The binder covered a patch on a HEPN domain-containing protein from the DPANN group of archaea. The patch comprised two helical stretches, the loop joining them, and a second loop from much later in the chain, and it mixed aromatic and aliphatic side chains with charged ones.

Target sequence: MKEALYNAGQELKRVDHLFYVSLKYTRTADMMRHMIERLISTFSFGIESLLKYAKEEKKIDEIPSNPMMRSKLLMETFTDEEFASYMNLYLKLRKILKADYSRREEFRRHVTMTCTIDKGEVTEVNIDILKEHYETAKNFVNYVERIVEGKEEDE

Starting binder, a 68-residue minibinder: GPAEKAARLAANYAILGYLQSRKEYYLDKKDENEGKDEDKVAKYEAKIQGLAAINRVVFAIVVRILDQ

Co-folded model of the target and the binder:
């Protein structure tokens, strides 16, 4: 569980590089999709860390391999609204990455992806929205750290 | 090693930065001619698309370097 938490932190550093270095050089949907990929990976590592913690605490028997089942099992284990918001974002990002999308204002600071997810729900993704998701991913990793490190520190 | 990775990134970022600047220039020219000179709009759009194709390749290289 510490290795997965470390890997989540490394993914956050990659996202930080994309925002503060890469974005200066190219403003494209391809860049935005790569940012989304790194954010999903960040959540995946944090989820892995919590699943290993929950198994060690005897709250679950086995860790599922399917990402949807992993998040569902954790939402049954961690029932607070904060955790639910993290899992909802994770699942939304996965849907966005798989969705058909259009792009506009590429190479401009207002570059935007428009995706259709779930039964025709239209959602827009721009740099400001991705920044909000990055901040949420940081908060999620901190949330995981508090749980995993707090138990290891023994109250 | 880390020095080689940094050098490869810097080289590719320099290319991306150049491409970004040229695309912005042609986008500005396209906007200036929108609804006025559609032959020029088509010309600038073609230049943008050519630069975007190169950008996609170079960005894919950057992604591979970052994932190493």
């Amino acid at each position: 569980m510490k290795e997965a938490l470390y890997n989540a932190g490394q993914e956050l550093k990659r996202v930080d590089h994309l925002f503060y270095v890469s974005l200066k050089y190219t403003r494209t949907a391809d860049m935005m999709r790569h940012m989304i990929e790194r954010l999903i990976s960040t959540f995946s590592f944090g989820i892995e860390s919590l699943l290993k913690y929950a198994k060690e605490e005897k709250k679950i028997d086995e860790i599922p391999s399917n990402p949807m089942m992993r998040s569902k099992l954790l939402m049954e284990t961690f029932t607070d609204e904060e955790f639910a918001s993290y899992m909802n974002l994770y699942l939304k990002l996965r849907k966005i990455l798989k969705a058909d999308y259009s792009r506009r204002e590429e190479f401009r600071r207002h570059v935007t992806m428009t995706c259709t997810i779930d039964k025709g729900e239209v959602t827009e993704v721009n740099i400001d929205i991705l920044k909000e998701h990055y901040e949420t991913a940081k908060n999620f990793v901190n949330y995981v750290e508090r749980i995993v490190e707090g138990k290891e520190e023994d109250e | 090693g880390p020095a080689e990775k940094a050098a490869r990134l810097a080289a590719n970022y320099a290319i991306l930065g150049y491409l970004q600047s040229r695309k912005e220039y042609y986008l500005d020219k396209k906007d200036e001619n929108e609804g006025k000179d559609e032959d020029k709009v088509a010309k600038y759009e073609a230049k943008i698309q050519g630069l975007a194709a190169i950008n996609r390749v170079v960005f894919a290289i950057v992604v591979r370097i970052l994932d190493q």

The binder's first helix lay along target H17, V21, S22 and Y25 and reached the loop bearing F107 and R108. Its second helix crossed target T26, D30, M31, H34 and R38. Nothing here was measured: the structures were computed, and every effect on binding is a prediction model's presumably reasonable guess. Each variant carried one or two swaps in the binder and was compared with the current lead, initially the starting design.

## Variant 1: V63I

Binder V63, in the second helix, rested against target H34. Swapping it for isoleucine left the modelled interface about as good as before, and the lead was unchanged. I63 touched the same histidine, while a few contacts shifted elsewhere, mostly around target F107. The extra methyl group seemed to fit without finding a new partner.

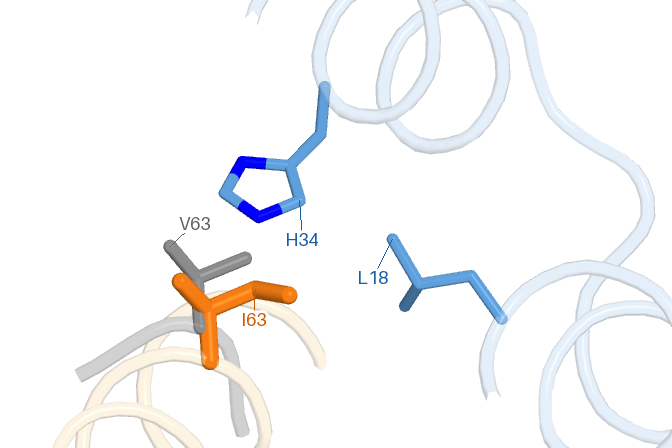
V63I beside target L18 and H34, with the old side chain gray, the new one orange and target residues blue, as in all close-ups. Only one of the repeated predictions is pictured each time, with dashes for its possible hydrogen bonds; the discussion ignores those that don't recur across predictions.

## Variant 2: Y13N and Q20W

Both swaps fell in the first helix. Binder Y13 hydrogen-bonded to target H17 and S22 and lay against them, V21 and Y25. Binder Q20 touched target Y25 and F107 and hydrogen-bonded to the backbone of R27 and F107.

The variant came out far behind in the prediction. It could not be placed reliably on the target, so no new contacts could be read. Asparagine offers much less surface than tyrosine, and tryptophan is bulkier than glutamine and lacks its amide; either swap could have been responsible.

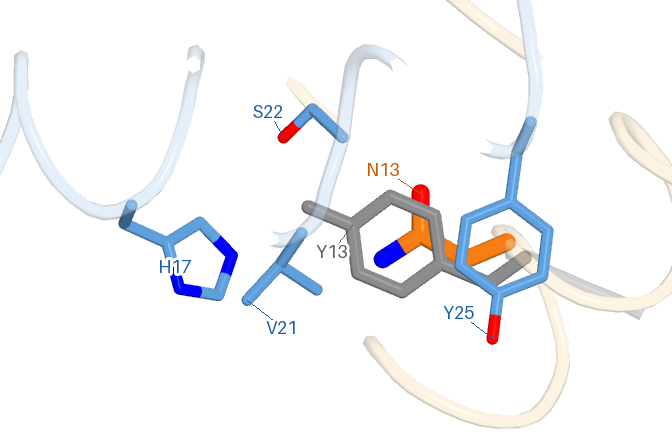
Y13N near target H17, V21, S22 and Y25, with the variant laid onto the earlier design's pose.

## Variant 3: A52K

The small side chain of binder A52, in the second helix, met the ring of target F107. With lysine there, predicted affinity was lower. K52 kept the ring contact and formed a salt bridge with target E106, but it also brought its positive charge near R103. That repulsion, or the cost of confining a long charged side chain, may have outweighed the new pairing.

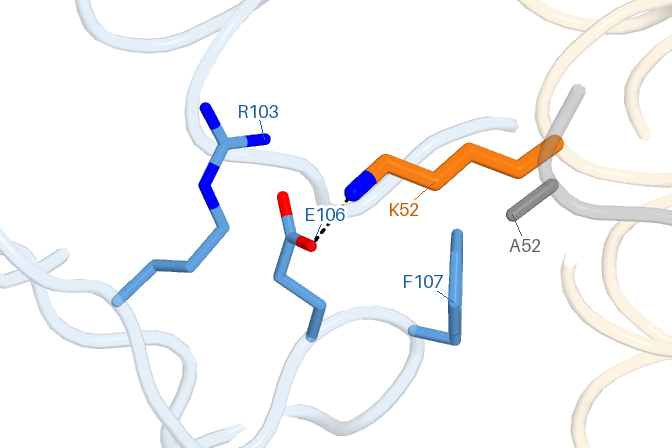
A52K with target R103, E106 and F107.

## Variant 4: Y13R and Q20K

Long, positive side chains replaced binder Y13, which spanned the target from H17 to Y25, and Q20, which bonded to the backbone of both target loops. The modelled interface deteriorated sharply, and no trustworthy binding pose emerged. Lysine cannot accept hydrogen bonds as glutamine does, and added positive charge may be unwelcome near target K24 and R27. The part played by each swap remained unknown.

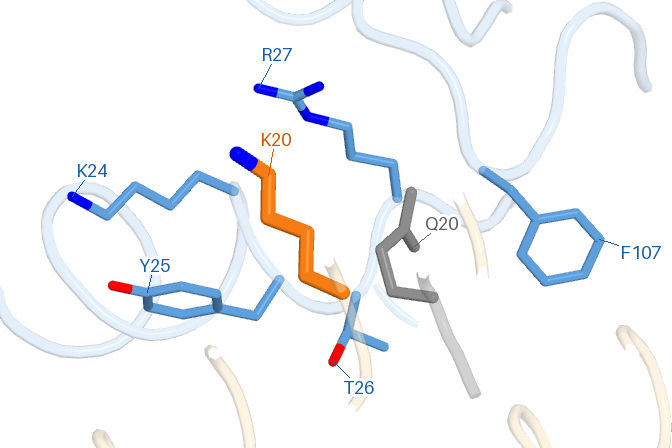
Q20K among target K24, Y25, T26, R27 and F107.

## Variant 5: Y13V and F59M

This variant paired valine in place of binder Y13, the hydrogen-bonding partner of target H17 and S22, with methionine in place of F59, whose ring lay against target T26, D30, M31 and H34. Predicted affinity was essentially unchanged, and the starting design remained the lead.

V13 made only nonpolar contacts, with target V21 and Y25, and M59 touched S22, T26 and M31. Binder L9 and L66 gained contacts with target H17 and L18, respectively, while Q20 lost its hold on R27 and F107. Hydrophobic repacking apparently made up for the losses, so neither aromatic ring was indispensable in this combination.

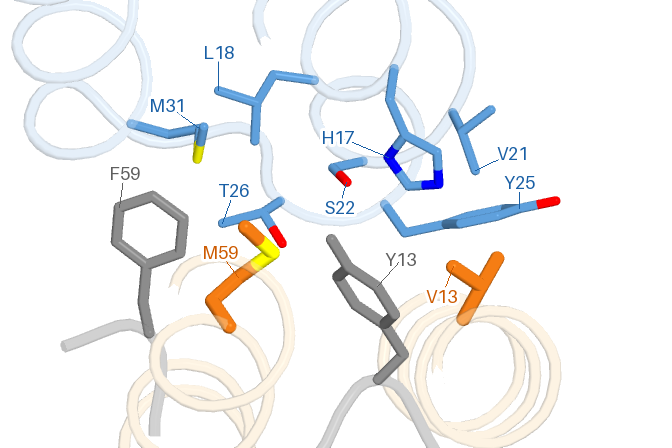
F59M and Y13V with target H17, L18, V21, S22, Y25, T26 and M31.

## Variant 6: N55L and D67K

In the second helix, binder N55 hydrogen-bonded to target T26, and D67 formed a salt bridge with R38. The pair of swaps was computed to be strongly unfavorable, leaving the binder's position uncertain. Leucine cannot supply a side-chain hydrogen bond, and lysine would present a like charge to R38. Both were plausible costs, but they could not be separated.

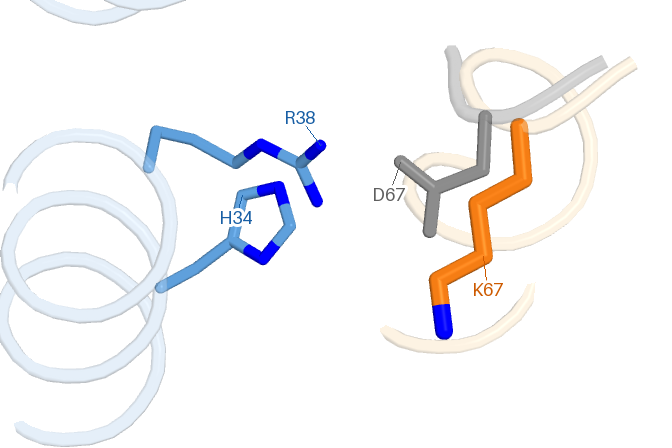
D67K near target H34 and R38, with the variant laid onto the earlier design's pose.

## Variant 7: Y13Q and E24M

Binder Y13, with its contacts from target H17 to Y25, became glutamine, and E24, which paired with target R27 from the first helix, became methionine. This combination came out behind the current lead in the prediction.

Q13 preserved the hydrogen bonds to H17 and S22 but no longer reached Y25. M24 only grazed F107 and R108, and binder Q20 lost its contacts with R27 and F107. Keeping the hydrogen bonds at position 13 was therefore not enough; reduced packing or the missing salt bridge may have been the cost.

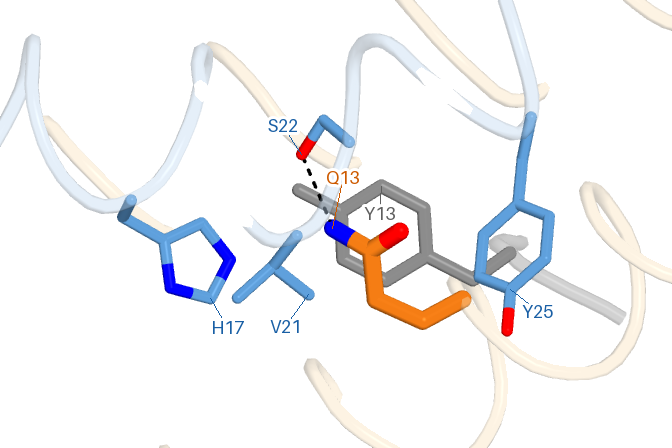
Y13Q with target H17, V21, S22 and Y25.

## Variant 8: Y13K and V63L

Lysine replaced binder Y13 opposite target H17, V21, S22 and Y25, and leucine replaced V63 opposite H34. The modelled interface deteriorated. L63 still met H34, whereas K13 touched only V21, and binder Q20 again let go of R27 and F107. The contacts pointed to position 13 as the likelier cause, although neither swap was tested alone.

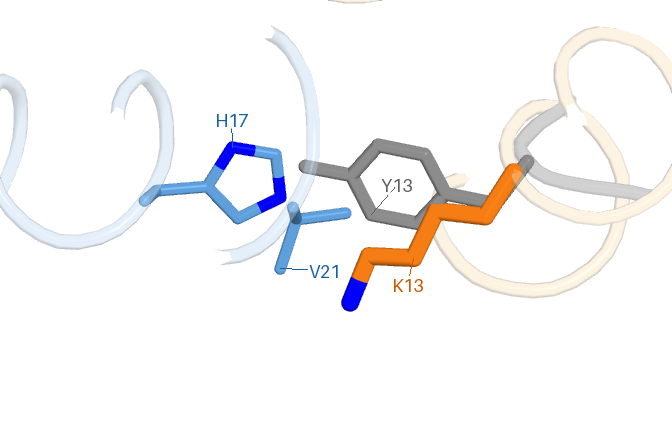
Y13K beside target H17 and V21, with the old binder laid onto the new pose.

## Variant 9: N55H

Binder N55, hydrogen-bonded to target T26, was swapped for histidine. Predicted affinity was lower than for the current lead. H55 retained the bond and also leaned against T26, but other contacts moved. Binder Q20 traded its backbone bond with target F107 for one with K24, A52 lost F107, and D67 lost R38. In these surroundings, the larger ring may have nudged the binder away from the F107 loop.

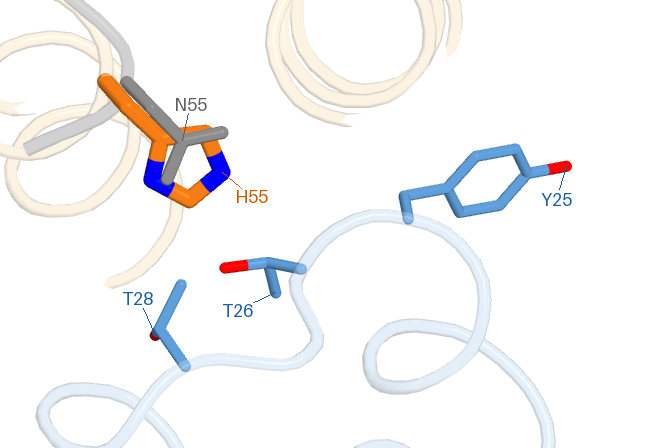
N55H with target Y25, T26 and T28.

## Variant 10: Y44F

Binder Y44, in the second helix, had no lasting contact with the target. Removing its hydroxyl group was computed to be neutral, and the swap was not kept. F44 likewise stayed clear of the target, which probably explained the lack of effect.

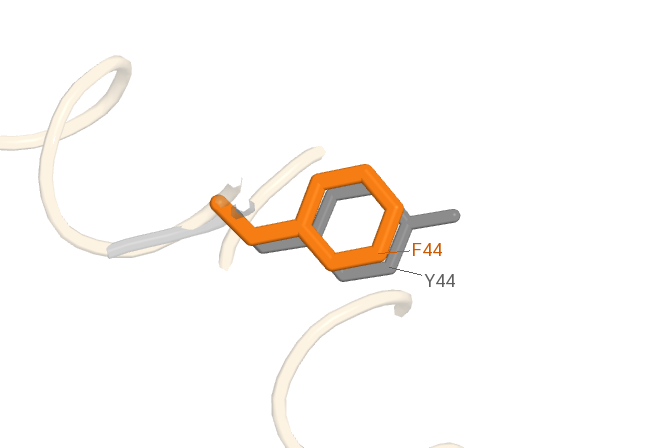
Y44F, with no target residue close enough to be drawn.

## Variant 11: E34G

Binder E34 sat in the loop between the helices, outside the interface. With glycine in its place, the design came out level in the prediction, and the lead stayed the same. G34 made no steady target contact either, and the loop appeared to tolerate the added flexibility.

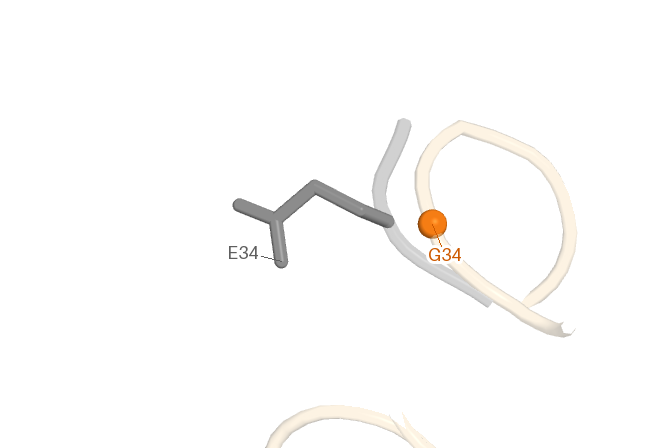
E34G, with no target residue near enough to show.

## Variant 12: A52M and L66W

Two side chains of the second helix were enlarged: binder A52, which touched target F107, and L66, which touched H17. Predicted affinity was much lower, and the model found no dependable arrangement for the complex. Crowding at either site was a possible reason. Together with A52K, the result hinted that position 52 suited a small residue, though the tryptophan alone might have accounted for this loss.

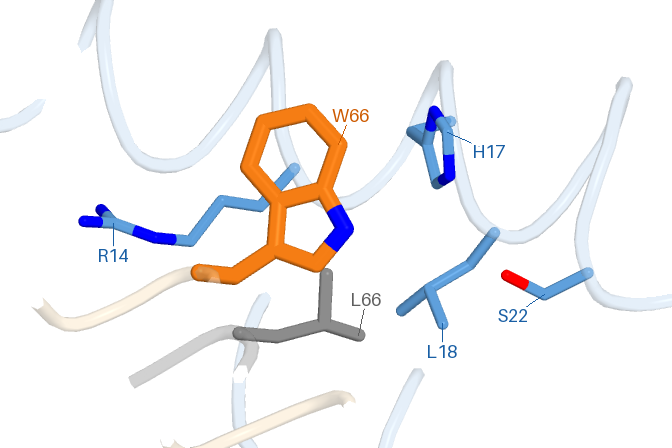
L66W near target R14, H17, L18 and S22.

## Variant 13: K23V and N55H

Binder K23, in the first helix, lay against target F107 and was swapped for valine. Binder N55, the partner of target T26, was again swapped for histidine. The modelled interface improved greatly, and this variant became the current lead, with both swaps carried forward.

V23 kept the F107 contact. H55 now hydrogen-bonded to the backbone of Y25 and lay against both T26 and F107, although binder L27 lost F107 and D67 lost R38. A compact, uncharged valine may have suited the phenylalanine ring better than lysine and left room for histidine to settle beside it. Since N55H alone had been unfavorable, the gain depended on K23V, but whether valine would have sufficed by itself was not tested.

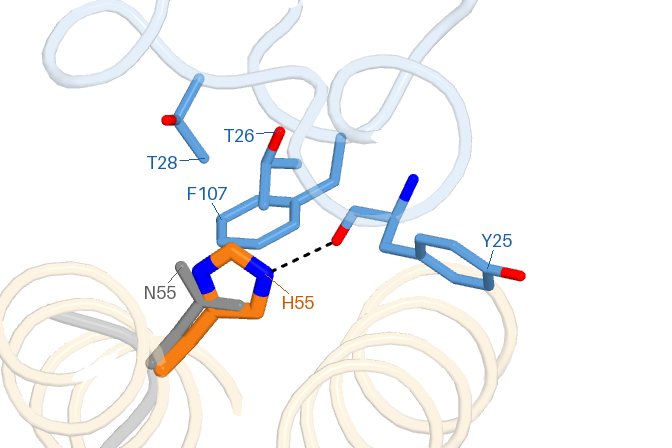
N55H with target Y25, T26, T28 and F107.

## Variant 14: Y13F and L16F

Phenylalanine replaced both binder Y13, hydrogen-bonded to target H17 and S22, and L16, which rested on target Y25 and T26. The swaps were computed to be highly unfavorable relative to the new lead.

F13 touched only V21, F16 met V21 and Y25 but not T26, and binder Q20 lost its backbone bond to R27. The return of the salt bridge between binder D67 and target R38 did not compensate. Because Y13V had been tolerated alongside F59M, the missing hydroxyl was unlikely to be the whole explanation; the bulkier residue at 16 may have displaced the helix.

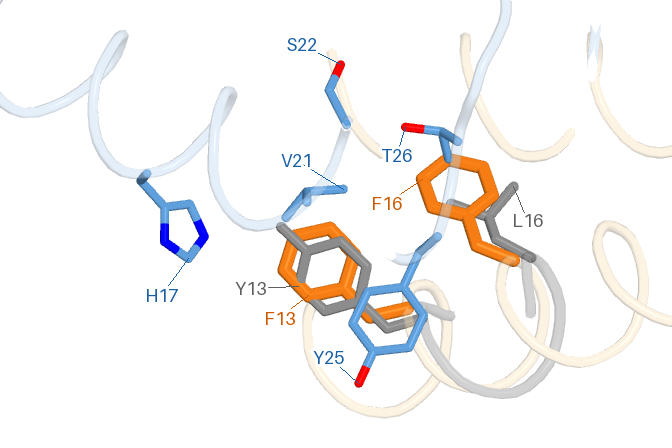
Y13F and L16F with target H17, V21, S22, Y25 and T26.

## Variant 15: H55A and F59Y

Binder H55, in contact with target Y25, T26 and F107, was trimmed to alanine, and F59, against target T26, D30, M31 and H34, gained a hydroxyl group. The prediction showed no clear difference, so the lead kept H55 and F59.

A55 touched only F107, while Y59 preserved the ring's contacts and added a hydrogen bond to H34. That bond may have offset what the histidine had supplied, or H55 may have contributed little once V23 was present.

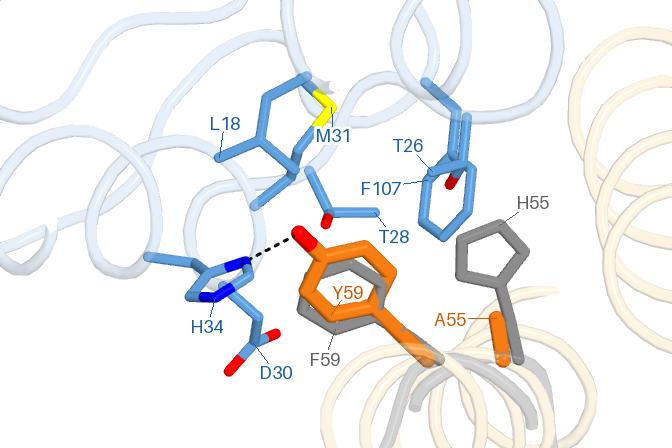
F59Y and H55A with target L18, T26, T28, D30, M31, H34 and F107.

## Variant 16: A7K

Binder A7, early in the first helix, did not steadily engage the target. Predicted affinity held about constant with lysine, and the swap was not adopted. K7 found no partner, so its charge was presumably too far from the interface to matter.

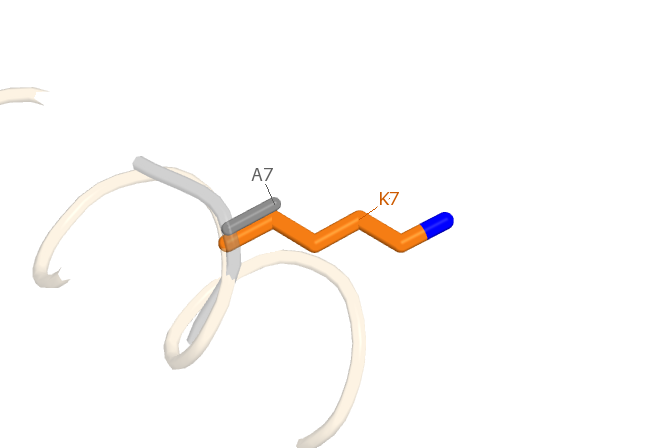
A7K, with no target residue within drawing distance.

## Variant 17: E24R

In the current lead, binder E24 touched target F107 and no longer showed its original salt bridge with R27. Reversing its charge with arginine put the variant ahead in the prediction, and it became the current lead.

R24 lay against F107 and hydrogen-bonded to its backbone, while binder Q20 shifted its own bond from that backbone to that of target K24. Arginine can donate a hydrogen bond to a backbone carbonyl, which glutamate cannot. This better grip on the loops apparently outweighed the like charge of nearby R27.

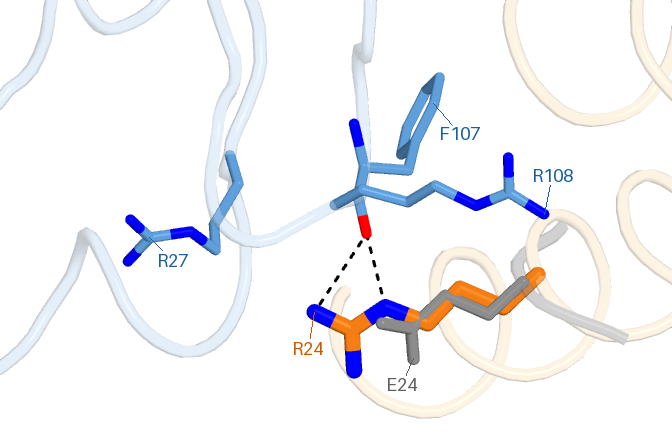
E24R with target R27, F107 and R108.

## Variant 18: G17I

Binder G17, in the first helix, only brushed target Y25. When it was swapped for isoleucine, the modelled interface deteriorated severely. I17 pressed against Y25, and binder R56 gained a contact with target D30, so the contacts alone did not explain the loss. Glycine may have allowed a close approach to Y25 that a branched side chain strained.

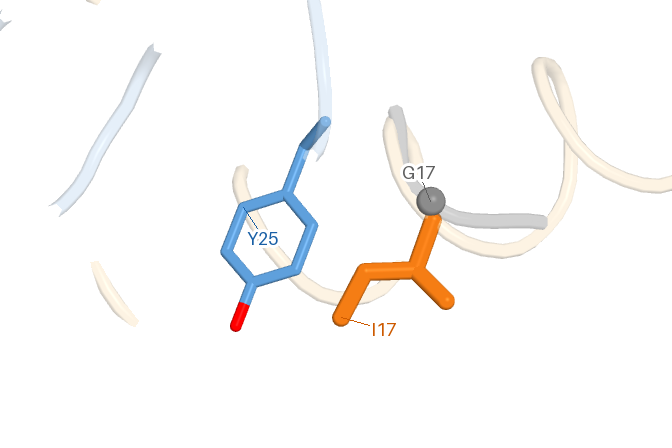
G17I beside target Y25.

## The resulting design

The best design overall was variant 17, carrying K23V, E24R and N55H. It came out far ahead of the starting design in the prediction, and its interface was modelled with confidence.

Final binder sequence: GPAEKAARLAANYAILGYLQSRVRYYLDKKDENEGKDEDKVAKYEAKIQGLAAIHRVVFAIVVRILDQ

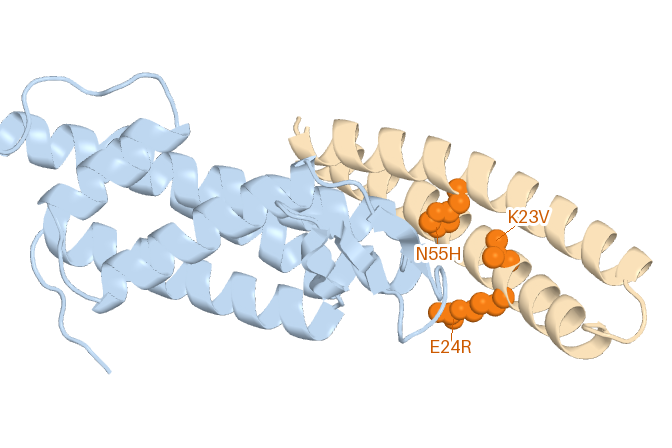
The whole final complex, with the target pale blue, the binder pale orange and the side chains that differ from the start as orange spheres.

## What the target wants from a binder

The predictions favored a close fit around target F107: a compact nonpolar residue at binder position 23, a small one at 52, and arginine at 24 to reach the loop backbone. Histidine at 55 was favorable only in company with V23, and alanine served about as well when paired with Y59. Binder L27, D28 and D31 met target R108, and R56 paired with D30, though none was varied.

Along the target's helices and their connecting loop, the favored pattern was binder Y13 across H17, V21, S22 and Y25, with L16 and G17 beside Y25 and the amide of Q20 bonding to the backbone. Position 59 accepted phenylalanine or, in paired swaps, methionine or tyrosine, and position 63 accepted valine or isoleucine against target H34. The swaps at 7, 34 and 44, away from the target, made no appreciable difference.

The predictions argued against isoleucine at 17 and lysine at 52. From paired swaps only, they also cautioned against charged or smaller polar residues at 13, replacing Q20, extra bulk at 16 or 66, and lysine at 67 facing target R38. Added contacts were not always a predicted gain, and the effect of a swap could depend on its neighbors.